# Side-chain swaps in a minibinder against phosphoribosylanthranilate isomerase

The starting design is a 67-residue minibinder that lays its second and third helices across a largely helical surface of N-(5'-phosphoribosyl)anthranilate isomerase from Desulfurella amilsii. All structures and binding outcomes here are computed, not measured.

Target sequence: MKFCGMTNLEDVFYSLDLGVDFIGFVFYKKSPRFIKPQEVKNILKQLPKDTKSVGVFIEENENEIISIMDYCGLKYAQVYNDLNIQSTIRAYRIKDTLPDKVYDGLILLDSLTAQVGGSAQKFDWSILEDFCAIDRAFIAGGVSLDNIEAIAKHKPYGVDLVSSLESFPGKKDPVKMKNFIDKLRSTK

Starting binder: MMTEKEAREALKRLRKRNKEGKFTEEDRKELFEVLRAFFRKLIKDKAFEQTKPYKQAFELLRSVRSN

Co-folded model of the target and the binder:
């Protein structure tokens, strides 16, 4: 389970109290969910050292990523390109086909939205049926309480939620977070 | 489970202990119970997020060292 686009200690602490496994921070400055590295460092100081923290990088180069990772004490770098970074979650943008060759570690399959304004839509999850790397893949893009059962049958490594848990971009809604976790625990 | 009333009382004591330089790992564990009680209130009433007790609990958490 990954909750991403975190911008404050309160939302991070509550997500971990709910039992979320991975917490994500976005370093892309054009994102409404952007968070400064100093604030991430301050948040992580308050958390257990084994917290699975993820830095999300879009346009940053290797040196920038390594610098931010070391400064914050982040565990994983989520990247959308082939980079030489230790502890990577390799993200792929998915429209209607899956990549033939995939990174050997943790991956993330992110929905490629065609809508202006960054509206997240799920991709057709039926294409996951024979995906050999599903057990090390996060599924992202349009995941919500309404569709979690459809993705759970594919037994992905995890799911990644952002906007469906929010009151507005960058602020999680504690009721939405709890309702999603309660639904997930009741799903076999 | 700690009630909201108990959590408010504990928070006052924990804040005083921190000001006195006496904050311990057991106090940190109790602060986590305070926060859990406040989350239970927050789920029922989102306006609680804007209240002084909620803000003070996180101010205390930020001021105490983890590890």

From binder helix 2, Phe32, Leu35 and Phe39 gather around target Phe13, while Leu42 and Ile43 reach target Pro174. From helix 3, Phe58 and Leu61 cover target Leu9 and Phe13. Binder Arg36 and Arg62 form salt bridges with target Asp17 and Glu10, respectively. Each variant is built on the running best, initially this design.

## Lys46Gln, Tyr54Ser and Asn67Gln

In the prediction, these swaps together seem to help binding. Binder Lys46 gives up a salt bridge with target Asp173, and its replacement only grazes target Val175. Ser54 lacks the tyrosine's packing against target Glu10, and Gln67 loosens the contact with target Lys49.

Elsewhere, packing rearranges: binder Phe39 trades target Phe13 for Leu18, and Leu42 replaces Ile43 against target Tyr14. Binder Glu49 also no longer sits close to target Asp11. Relief of that charge repulsion may contribute, but no single swap can be credited. All three carry forward.

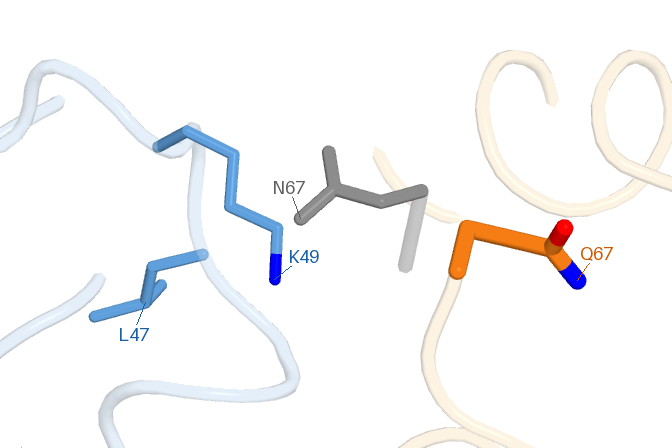
Asn67Gln beside target Leu47 and Lys49, with the old side chain gray, the new one orange and target residues blue. These views use one predicted model apiece and draw its polar contacts as dashes; the text goes by what most predictions agree on, which may be fewer bonds.

## Phe58Ala

Per the model, Phe58Ala probably impairs recognition of the target severely. The phenylalanine on helix 3 spans target Leu9, Glu10, Phe13 and Tyr14, and with alanine the binder cannot be placed reliably. A methyl group presumably leaves too much of this patch uncovered. Phe58 stays.

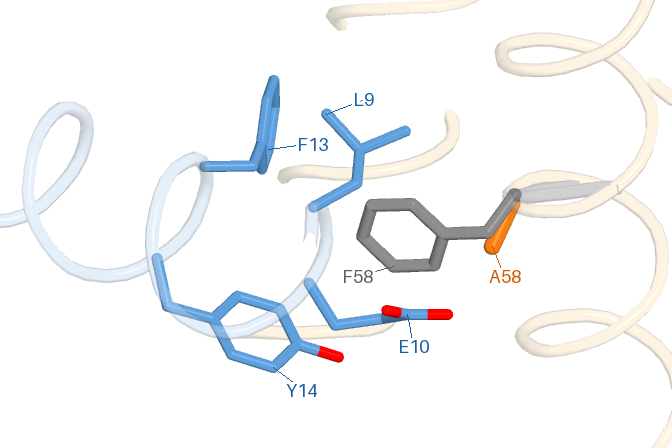
Phe58Ala overlaid on the earlier pose, with target Leu9, Glu10, Phe13 and Tyr14.

## Phe58Asn

Phe58Asn is predicted to be strongly unfavorable for binding. No dependable bound arrangement emerges. Asparagine is larger than alanine, but its polar amide is probably a poor substitute for a ring lying against target Leu9 and Phe13. The swap is dropped.

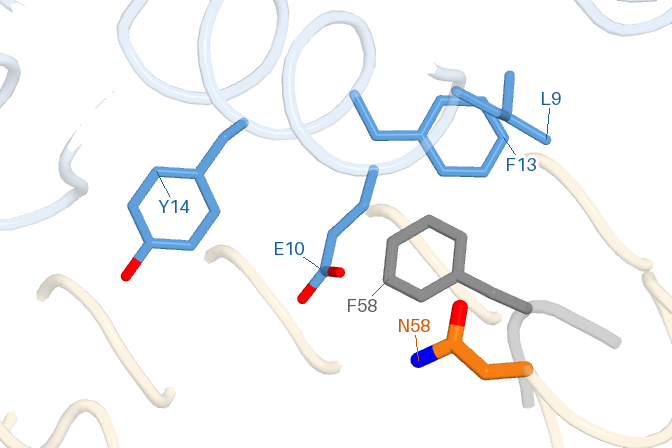
Phe58Asn among target Leu9, Glu10, Phe13 and Tyr14.

## Arg36Tyr and Leu61Tyr

Computed binding for this pair is much weaker. In the running best, Arg36 lies against target Phe13 and pairs with Asp17, while Leu61 touches target Leu9 and Gln46. The variant's placement is uncertain. Either bulky ring might crowd the interface, but their effects cannot be separated, and neither is kept.

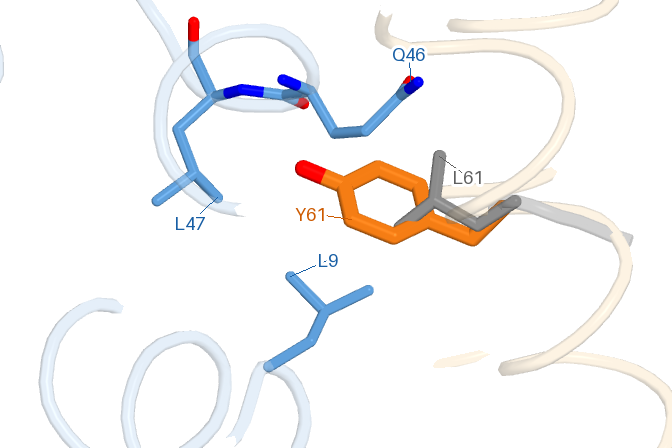
Leu61Tyr overlaid on the earlier pose, with target Leu9, Gln46 and Leu47.

## Ala47Met

For the Ala47Met variant, predicted affinity falls far below that of the running best. This loop alanine only brushes target Val175, yet methionine leaves the complex without a convincing arrangement. So slight a contact does not explain the loss. Alanine remains.

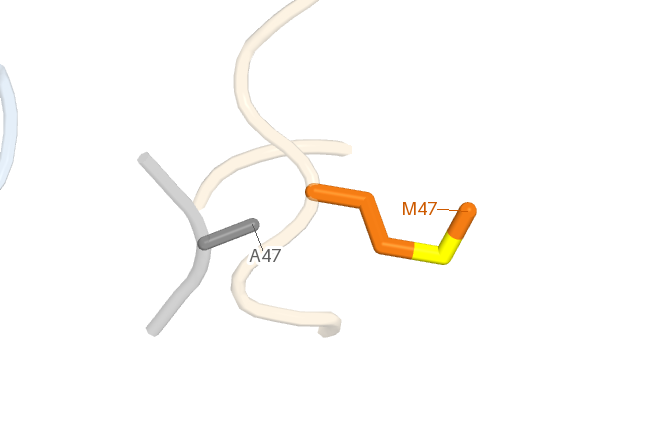
Ala47Met, with no target residue near enough to be drawn.

## Arg28Asn

The binder bearing Arg28Asn is expected to engage the target much less tightly than the running best does. Arg28, on helix 2, hydrogen-bonds to target Gln46. Asparagine can also donate hydrogen bonds but may be too short here, although the variant's position is too uncertain to confirm this. Arg28 is retained.

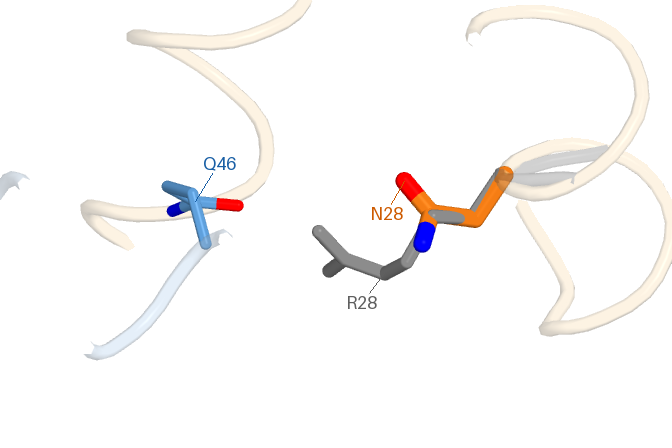
Arg28Asn overlaid on the earlier pose, with target Gln46.

## Leu42Gln and Leu61Asn

As modelled, these swaps seem to hurt binding badly. Leu42 rests on target Tyr14 and Pro174, and Leu61 on target Leu9 and Gln46. With amides at both sites, the binder finds no reliable seat. Burying polar groups in place of leucines is a plausible cost, though either swap could dominate. Both are discarded.

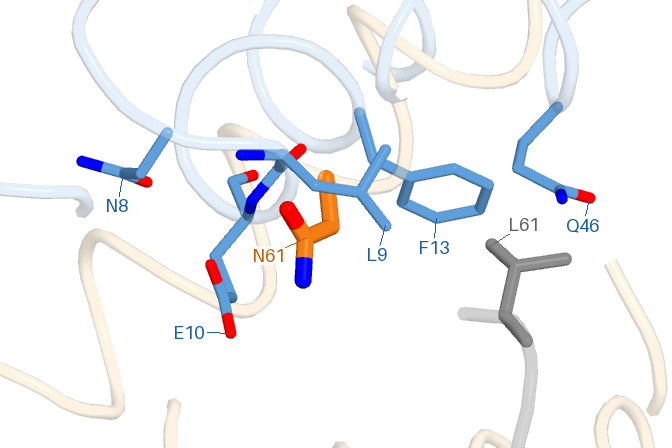
Leu61Asn overlaid on the earlier pose, with target Asn8, Leu9, Glu10, Phe13 and Gln46.

## Phe48Ser

Per the model, Phe48Ser probably enhances recognition of the target. The loop phenylalanine leans on target Ser167 and Lys171, whereas serine makes no lasting contact. A small polar residue may suit these polar surroundings better, but the contacts alone do not explain the gain. This variant becomes the running best.

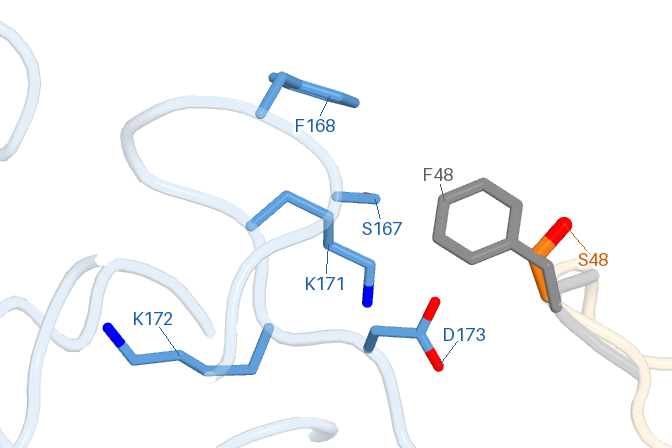
Phe48Ser near target Ser167, Phe168, Lys171, Lys172 and Asp173.

## Ala47Trp

The predicted effect of Ala47Trp on binding is unfavorable. Tryptophan, like alanine, only skims target Val175, and binder Gln50 gains packing against target Glu10. These contacts do not account for the decline, nor does size alone, since the smaller methionine brings a larger loss. Ala47 stays.

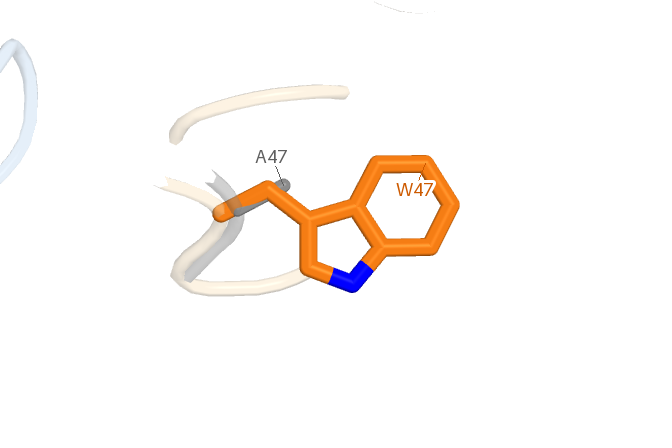
Ala47Trp, with no target residue within drawing distance.

## Arg36Ser and Thr51Ser

Computed binding for this pair is tighter. On helix 2, Ser36 replaces the arginine's salt bridge to target Asp17 with a hydrogen bond and gives up its packing on target Phe13. Binder loop position 51 has no persistent target contact before or after.

Meanwhile, binder Phe32 gains contact with target Pro48, and binder Gln50 loses a hydrogen bond to target Tyr14. A shorter residue at 36 may let the helix settle better, but neither swap is tested alone. Both carry forward.

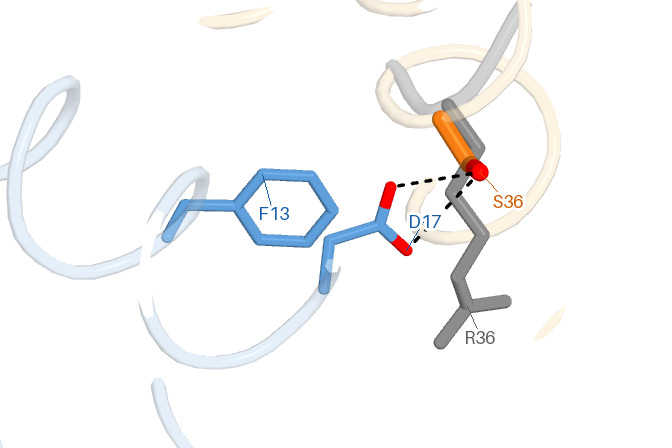
Arg36Ser beside target Phe13 and Asp17.

## Phe39Ala, Ile43Val and Phe58Leu

For this variant, modelled affinity falls steeply relative to the running best. Phe39 covers target Tyr14, Asp17, Leu18 and Pro174, Ile43 meets target Pro174, Val175 and Lys178, and Phe58 occupies the patch around target Phe13. Shrinking all three leaves no trustworthy bound structure, probably through lost hydrophobic packing. None is kept.

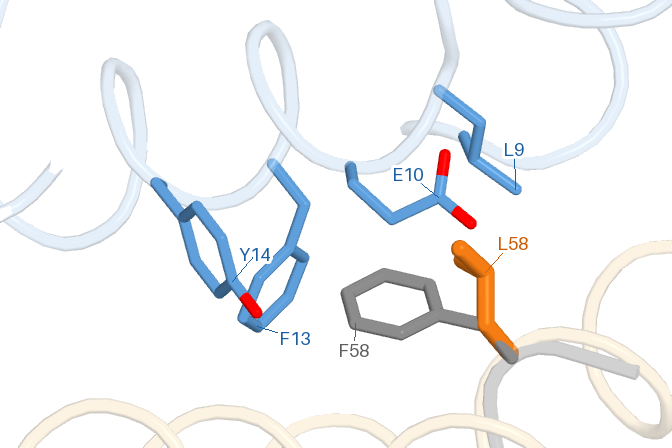
Phe58Leu overlaid on the earlier pose, with target Leu9, Glu10, Phe13 and Tyr14.

## Phe32Leu and Val64Met

The binder bearing these swaps is predicted to engage the target far less tightly than the running best does. Phe32 sits against target Phe13 and Pro48, but leucine scarcely reaches Phe13. Met64 loses the backbone hydrogen bond that the loop valine makes to target Gln46. The binder shifts, and its Leu61 comes off target Leu9. Either swap could start this movement, and both are dropped.

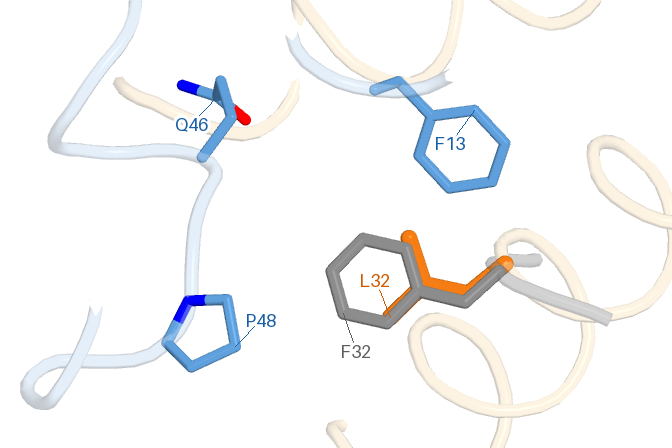
Phe32Leu with target Phe13, Gln46 and Pro48.

## Phe32Gln, Gln46Lys and Phe58Met

In the calculation, this combination seems to hurt binding greatly. It removes the rings of Phe32 and Phe58 from target Phe13 and restores lysine at binder position 46, where glutamine lightly touches target Val175. The binder's placement becomes unreliable. Lost aromatic packing is a likely cause, though not an isolated one. The running best is unchanged.

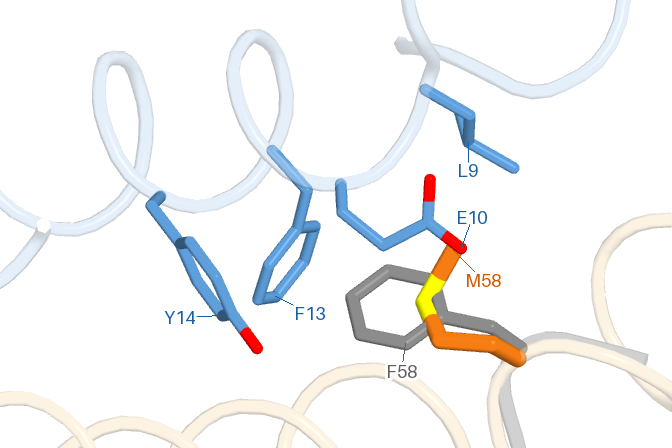
Phe58Met overlaid on the earlier pose, with target Leu9, Glu10, Phe13 and Tyr14.

## Leu61Val

Per the model, Leu61Val probably impairs recognition of the target. Valine still meets target Leu9 and Gln46, but binder Arg28 and Val64 lose their hydrogen bonds to that glutamine. Leucine's extra reach may maintain the spacing those bonds need, so even a conservative swap can matter beyond its own contacts. Leu61 stays.

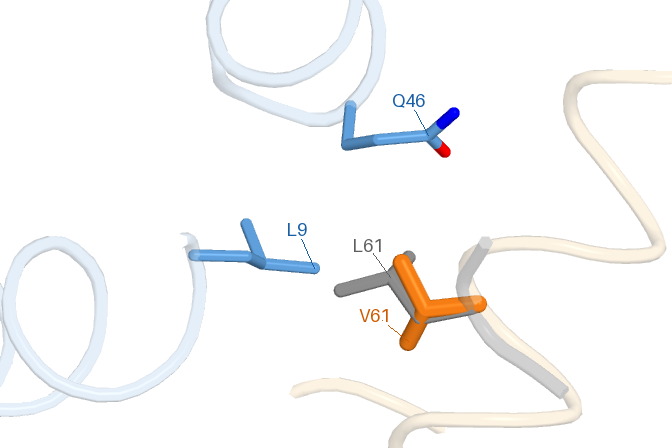
Leu61Val beside target Leu9 and Gln46.

## Phe58Tyr and Leu61Tyr

This pair is computed to be highly unfavorable for binding. Both original residues press on target Leu9 from helix 3, and the tyrosines yield no well-defined complex. An added hydroxyl at 58 or added bulk at 61 may fit poorly. Because Leu61Tyr also appears in an earlier large loss, Phe58Tyr cannot be judged separately. Neither carries forward.

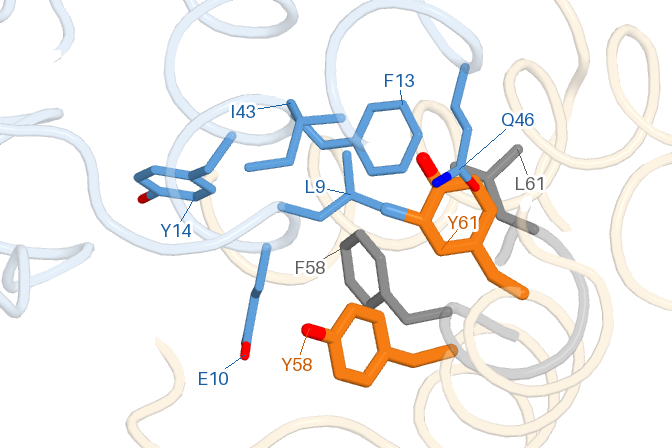
Phe58Tyr and Leu61Tyr with target Leu9, Glu10, Phe13, Tyr14, Ile43 and Gln46.

## Leu35Phe

Computed binding for Leu35Phe is far weaker. Leu35 contacts target Phe13 from helix 2, and with phenylalanine the binder has no clear docking position. There may be no room for another ring so near binder Phe32 and Phe58. Leucine is retained.

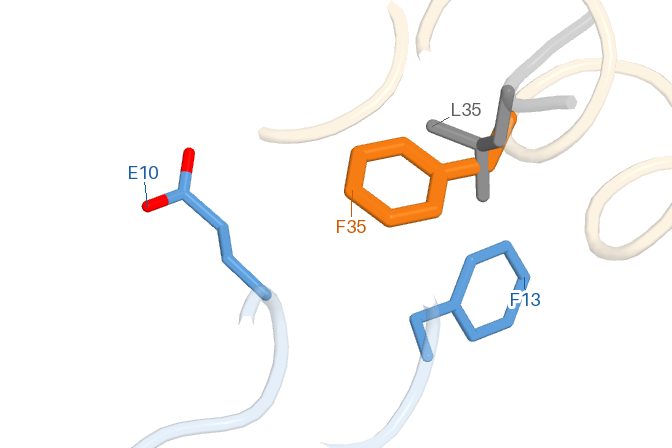
Leu35Phe near target Glu10 and Phe13.

## Val64Leu

For the Val64Leu variant, predicted affinity stays about level with the running best. The hydrogen bond to target Gln46 survives. It comes from the backbone, which may explain the tolerance, although its loss in the Phe32Leu and Val64Met variant shows that it is not guaranteed. Val64 stays.

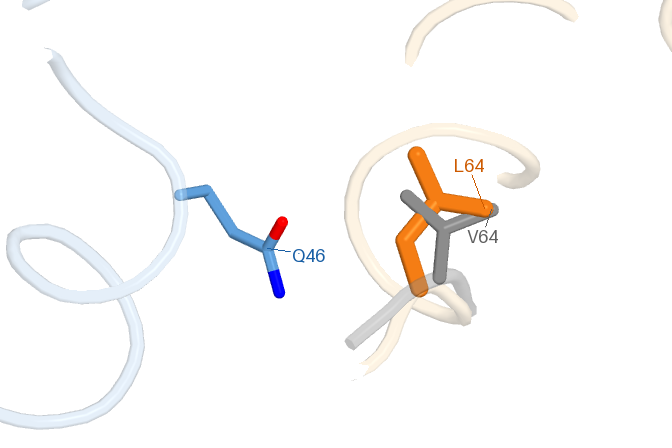
Val64Leu beside target Gln46.

## The final design and what the target wants

The overall best design carries Arg36Ser, Lys46Gln, Phe48Ser, Thr51Ser, Tyr54Ser and Asn67Gln. It is predicted to bind far better than the start, with a confidently modelled interface.

Final binder: MMTEKEAREALKRLRKRNKEGKFTEEDRKELFEVLSAFFRKLIKDQASEQSKPSKQAFELLRSVRSQ

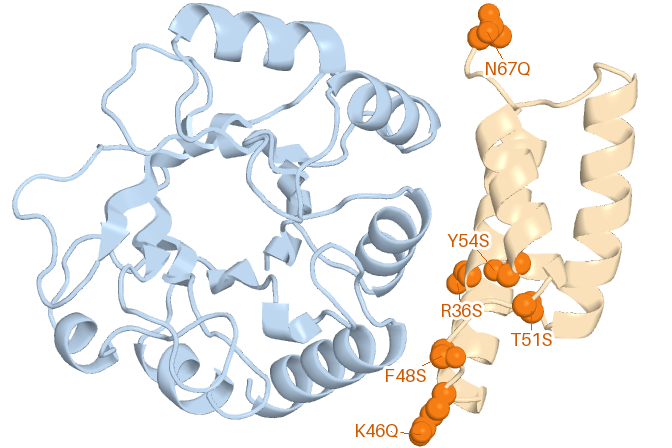
The final complex, with the target pale blue, the binder pale orange and side chains that differ from the start as orange spheres.

The predictions favor a closely fitted hydrophobic face over target Leu9, Phe13, Tyr14 and Pro174. The binder supplies it with phenylalanines at 32, 39 and 58, leucines at 35, 42 and 61, and isoleucine at 43. Single swaps support Phe58, Leu35 and Leu61 directly, while evidence for the others comes from combinations.

Around this face, the favored binder keeps long Arg28 and the backbone of residue 64 bonded to target Gln46, and Ser36 bonded to target Asp17. Its Arg62 pairs with target Glu10, though that position is never varied. In the binder's loop, the predictions prefer small residues, alanine at 47 and serine at 48. They argue against bulk at those sites, against shortening Arg28, and against making the central hydrophobic side chains smaller, larger or polar.